The target is glutathione transferase from placental mammals.

Target sequence: MPMILGYWDIRGLAHAIRLLLEYTDTNYEERQYSMGDAPDYDRSQWLNEKFKLGLDFPNLPYLIDGTHKLTQSNAILRYIARKHNMCGETEEEMIRVDILENQVMDVRFAMARICYSPDFEKLKPGFLKEIPEKIKLFSEFLGKRPWFAGDKLTYVDFLVYDVLDMHRIFEPKCLDMFPNLKDFISRFEGLKKISAYMKSSRFLPGPLFLKLAVWGNK

Starting minibinder sequence: DEELDDFVDDFVFFGSMAVMFGREAQLRRFIASLTERQRDLLLEFLEEEGVPDADEIVRRLARGDEDDWLLNVLLAALFRRRRRRRRRRRRR

Every structure and effect on binding here is a computed prediction, plausible perhaps, but never measured.

## Trial 1: F13T

We begin in the binder's first helix with F13T, where Phe13 rests against the target's Arg113. For this variant, we'd expect stronger binding than the starting design's. Threonine contacts target Ser117 instead, and binder Asp9 reaches target Pro118, although binder Asp68 leaves target Leu47. Perhaps a smaller side chain lets the helix settle closer. We keep F13T.

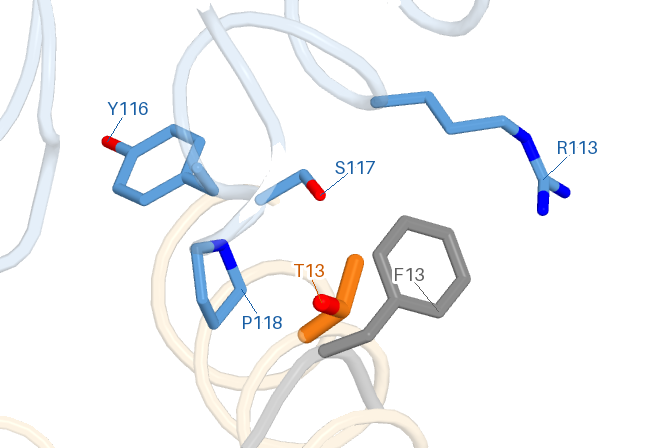
F13T beside target Arg113, Tyr116, Ser117 and Pro118, with the old side chain gray, the new one orange and target residues blue. These views use one predicted model apiece and draw its polar contacts as dashes; the text counts only contacts that most of the models share.

## Trial 2: D68R

In the binder's fifth helix, D68R reverses the charge of an aspartate that pairs with target Lys50 and touches target Phe51. The prediction is that this likely leaves complex formation unaffected. Arginine only grazes the target, but binder Glu24 takes over the salt bridge to Lys50, which may compensate. Asp68 stays.

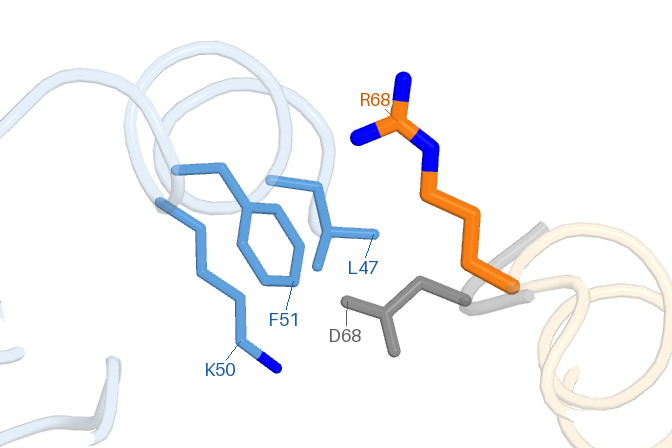
D68R with target Leu47, Lys50 and Phe51.

## Trial 3: S16V

S16V changes a first-helix serine lying against target Tyr116. Per the model, binding moves sharply downward relative to the best design so far. The binder can't be placed reliably, so we have no new contacts to read. A branched side chain may be too bulky here, and we keep serine.

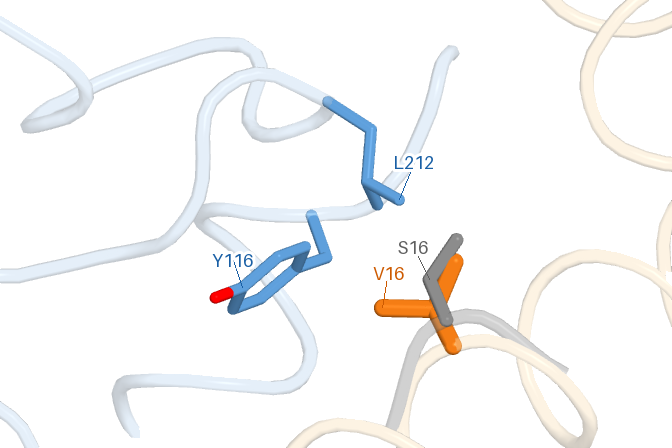
S16V with target Tyr116 and Leu212.

## Trial 4: N72L

Next is N72L, at a fifth-helix asparagine that hydrogen-bonds to target Arg43. The predicted verdict on binding: much worsened. The binder shifts, with Leu72 against target Leu212 and binder Trp69 reaching target Met35 and Tyr41, while several earlier contacts disappear. Leucine's side chain can't hydrogen-bond, so an anchor has probably gone. We drop it.

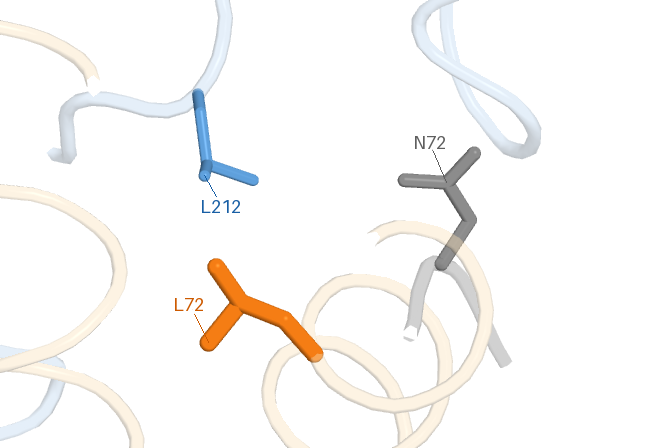
N72L with target Leu212, the old binder superimposed on the new pose.

## Trial 5: N72D

N72D gives that same partner of target Arg43 a negative charge. This substitution is predicted to leave affinity about where it was. A salt bridge replaces the hydrogen bond, suggesting that the arginine needs a polar partner, charged or not. Asn72 stays.

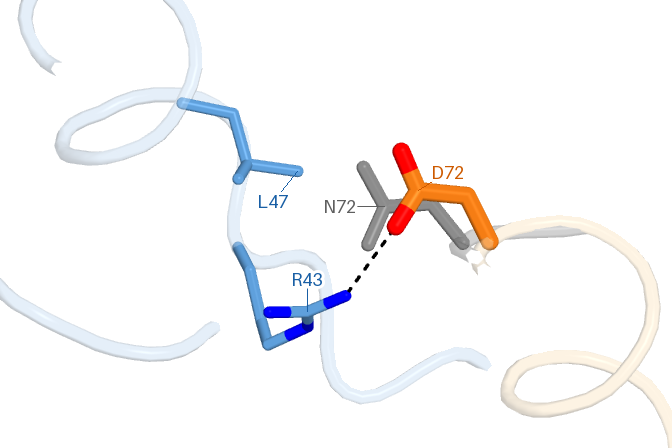
N72D with target Arg43 and Leu47.

## Trial 6: D9A

Back in the first helix, D9A trims the aspartate that leans on target Pro118. My guess, going by the model, is that binding is unchanged. Alanine only brushes the proline, so the aspartate's contact seems to bring little net benefit. We don't carry it forward.

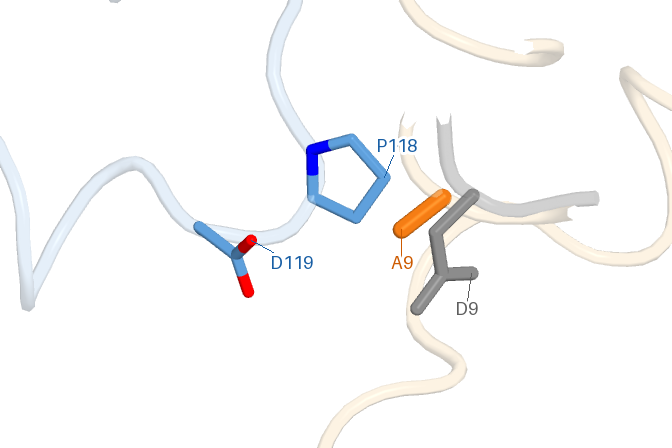
D9A with target Pro118 and Asp119.

## Trial 7: L75V

L75V shortens a fifth-helix leucine that just reaches target Arg43. Here we'd expect weaker binding than for the best design so far. Valine makes similarly faint contact, and binder Glu24 even gains a salt bridge to target Lys50, so the contacts don't explain the loss. Leucine stays.

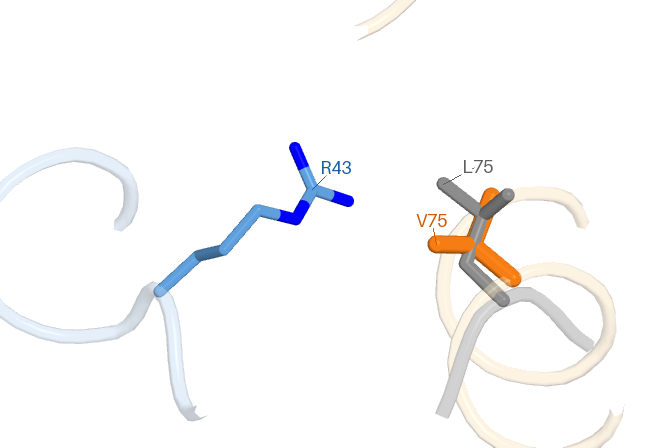
L75V with target Arg43.

## Trial 8: R80M

Further along that helix, R80M replaces an arginine that lies against target Pro39 and forms a salt bridge with target Asp40. In the model, this likely disfavors complex formation. Methionine hardly engages either residue, plausibly because it lacks arginine's reach and charge. We keep Arg80.

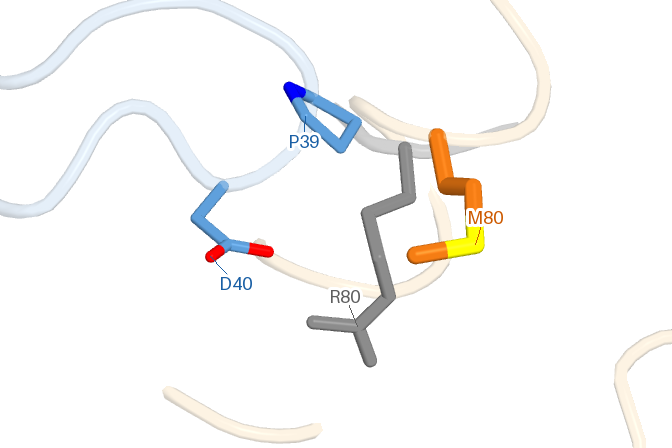
R80M with target Pro39 and Asp40.

## Trial 9: M17V

M17V alters a first-helix methionine nestled among target Phe109, Ala112, Arg113 and Tyr116. Modelled binding moves upward. Valine holds all those contacts except Arg113, and a compact, less flexible side chain may suit this largely hydrophobic patch. Notice that binder Arg80 loses its bridge to target Asp40, so that pairing seems dispensable in this design. We adopt M17V.

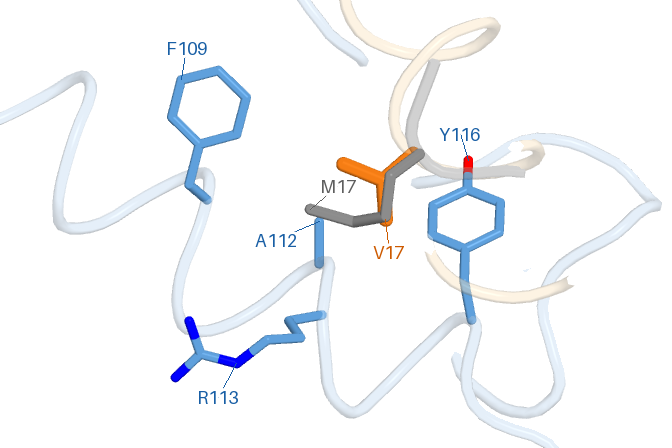
M17V with target Phe109, Ala112, Arg113 and Tyr116.

## Trial 10: M20E+R23M+R82L

Now take M20E+R23M+R82L. The binder's Met20, in the first helix, touches target Gly12, Tyr116, Phe209 and Leu210. Its loop residue Arg23 skims target Asn59, Met105 and Phe109, and its fifth-helix Arg82 hydrogen-bonds to target Tyr41 and the Leu212 backbone. The computed verdict on binding: improved.

Glu20 hydrogen-bonds to target Tyr116 and, through its own backbone, to target Tyr7. Met23 settles on target Phe109, and Leu82 on target Leu212. Binder Val19 also gains target Trp8 and Leu210, while binder Glu24 pairs with target Lys50. Both polar bonds and hydrophobic packing could be helping, and we can't apportion the credit. All three go forward.

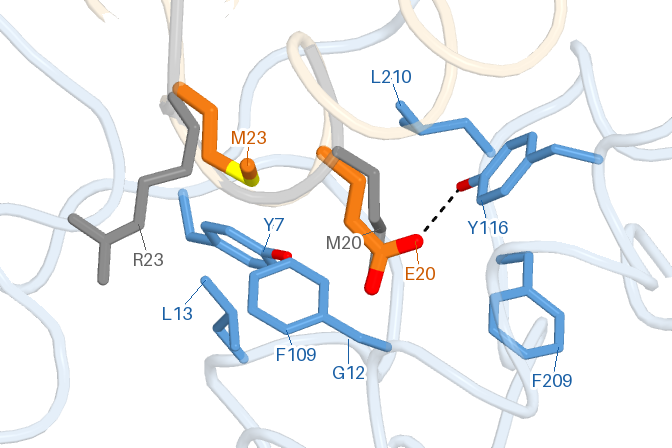
M20E and R23M with target Tyr7, Phe109, Tyr116, Leu210 and their neighbors.

## Trial 11: D68E

D68E lengthens the binder's acidic side chain beside target Lys50 and Phe51. Predicted affinity is essentially untouched. Glutamate preserves both the salt bridge and the packing, so either length apparently fits. We stay with aspartate.

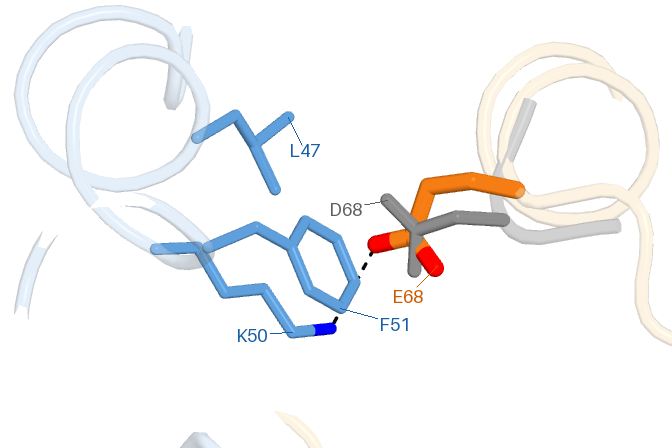
D68E with target Leu47, Lys50 and Phe51.

## Trial 12: T13S+V19Q+F79V

T13S+V19Q+F79V spans the first and fifth helices. Binder Thr13 contacts target Arg113, Tyr116 and Ser117; binder Val19 contacts target Trp8, Arg43 and Leu210; and binder Phe79 contacts target Tyr41 and Leu212. My guess from the prediction is that this greatly weakens binding. No trustworthy arrangement of the complex emerges. Lost hydrophobic packing at 19 or 79 is a plausible cause, but no substitution is isolated, and none is kept.

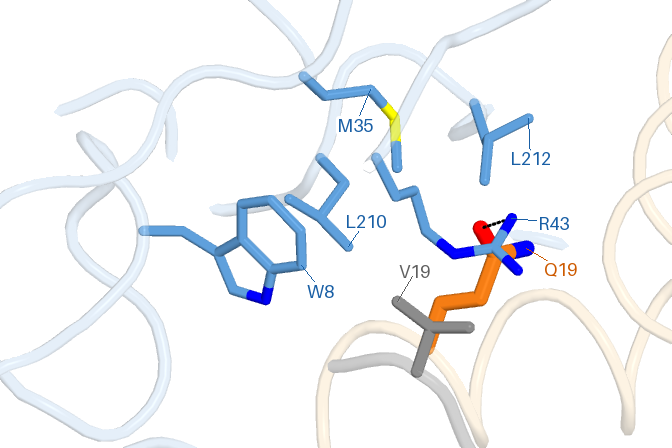
V19Q with target Trp8, Met35, Arg43, Leu210 and Leu212.

## Trial 13: S16A+L74A+R83H

Consider S16A+L74A+R83H. Binder Ser16 sits against target Tyr116 and Leu212. In the fifth helix, Leu74 has no consistent target contact, and Arg83 lies on target Ala38 and Pro39. We'd expect this variant to bind more weakly than the best design so far.

Ala16 and His83 retain those partners, and Ala74 still has none. Binder Leu82 gains target Pro118, while binder Asn72 loses target Leu47. That offers no clear explanation, though trimming Leu74 might loosen the binder's own fold. We set all three aside.

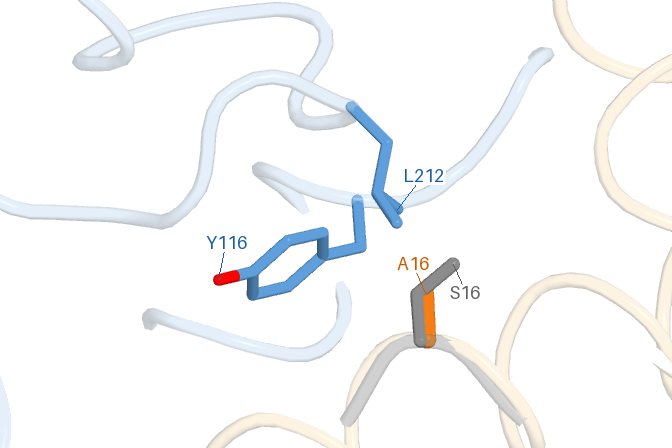
S16A with target Tyr116 and Leu212.

## Trial 14: E20A

E20A removes the glutamate that engages target Tyr7, Tyr116 and Leu210. By the prediction, this likely disfavors complex formation. Alanine retains only packing against Tyr116, and binder Val17 and Val19 lose contacts too. Glutamate's reach and hydrogen bonding may steady this whole stretch of helix, and it stays.

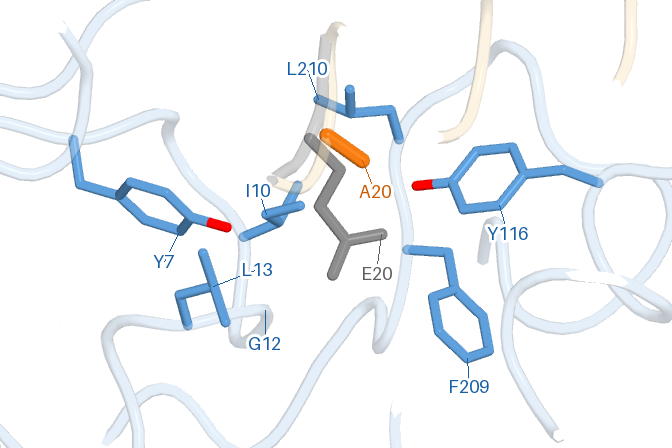
E20A with target Tyr7, Ile10, Tyr116, Leu210 and their neighbors.

## Trial 15: V17I+E24Q+L75F

Next comes V17I+E24Q+L75F. Binder Val17 rests on target Phe109, Ala112 and Tyr116, Glu24 in the binder's second helix pairs with target Lys50, and binder Leu75 grazes target Arg43. Per the model, binding moves steeply downward.

Ile17 adds target Arg113 and Phe75 presses on Arg43, but Gln24 loses the salt bridge. Binder Val19, Glu20 and Asn72 also let go of target Trp8, Tyr7 and Leu47, respectively. Extra bulk, lost charge or both could be responsible. We keep none of these.

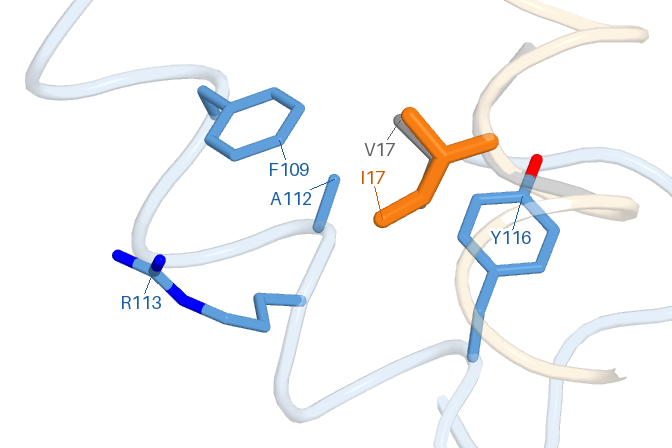
V17I with target Phe109, Ala112, Arg113 and Tyr116.

## Trial 16: A76R

A76R replaces a fifth-helix alanine that has no lasting contact with the target. The predicted verdict on binding: steady. Arginine does form a salt bridge with target Asp40, but the cost of shedding water and ordering a long side chain may cancel the gain. Alanine stays.

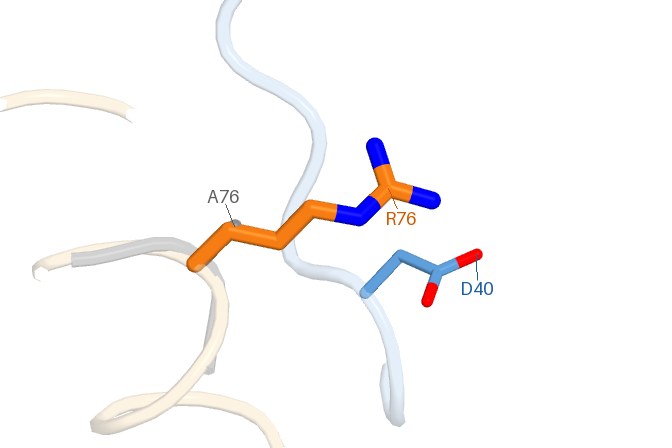
A76R with target Asp40.

## Trial 17: D9T+R83H+R85L

In D9T+R83H+R85L, binder Asp9 starts against target Pro118, close to the like charge of target Asp119. In the fifth helix, Arg83 touches target Ala38 and Pro39, and Arg85 skims Pro118. Together, these substitutions are predicted to boost affinity.

Thr9 and Leu85 both rest on the proline, His83 has no stable contact, and the backbone of binder Val19 gains a hydrogen bond to target Trp8. Better packing and less repulsion may both contribute, although removing the charge with D9A made little difference earlier. We keep all three without crediting any one.

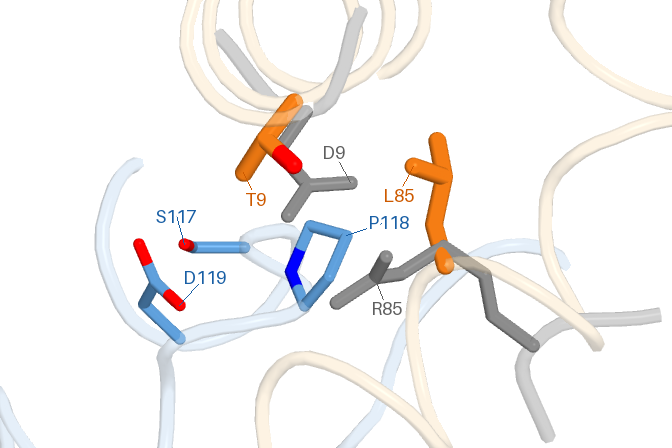
D9T and R85L with target Ser117, Pro118 and Asp119.

## What this target wants

The best design overall carries D9T+F13T+M17V+M20E+R23M+R82L+R83H+R85L. It is predicted to bind far better than the starting design, with a confidently modelled interface.

Final sequence: DEELDDFVTDFVTFGSVAVEFGMEAQLRRFIASLTERQRDLLLEFLEEEGVPDADEIVRRLARGDEDDWLLNVLLAALFRRLHRLRRRRRRR

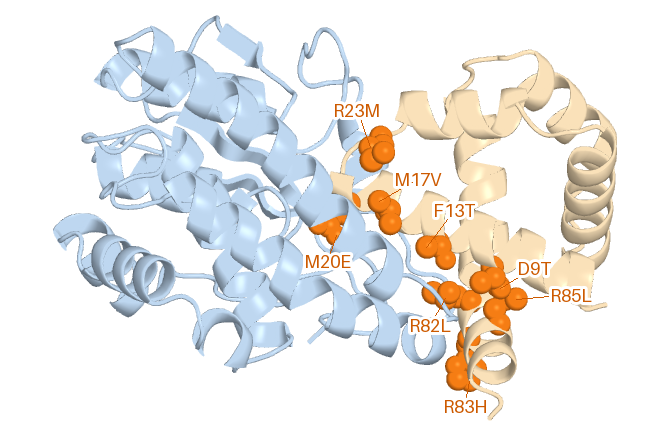
The whole final complex, with the target pale blue, the binder pale orange and side chains that differ from the start as orange spheres.

So what do the predictions favor? Along the binder's first helix, they favor compact side chains facing the target's stretch from Phe109 to Pro118: threonine at 13, serine at 16, valine at 17 and perhaps threonine at 9. At 20, they prefer glutamate, hydrogen-bonded to target Tyr116, over alanine. Hydrophobic contact comes from binder Val19, Phe21, Met23, Phe79, Leu82 and Leu85, though none of these positions is tested alone.

In the fifth helix, they favor asparagine or aspartate at 72 for target Arg43, and leucine at 75. Acidic residues at binder positions 24 and 68 pair with target Lys50, with 68 tolerant of change.

The predictions argue against valine at 16 or 75, leucine at 72 and methionine at 80, and more tentatively against making 19 polar, shrinking 79 or neutralizing 24. An extra salt bridge need not help. What they favor is a close fit that keeps polar partners for the target's Arg43 and Tyr116.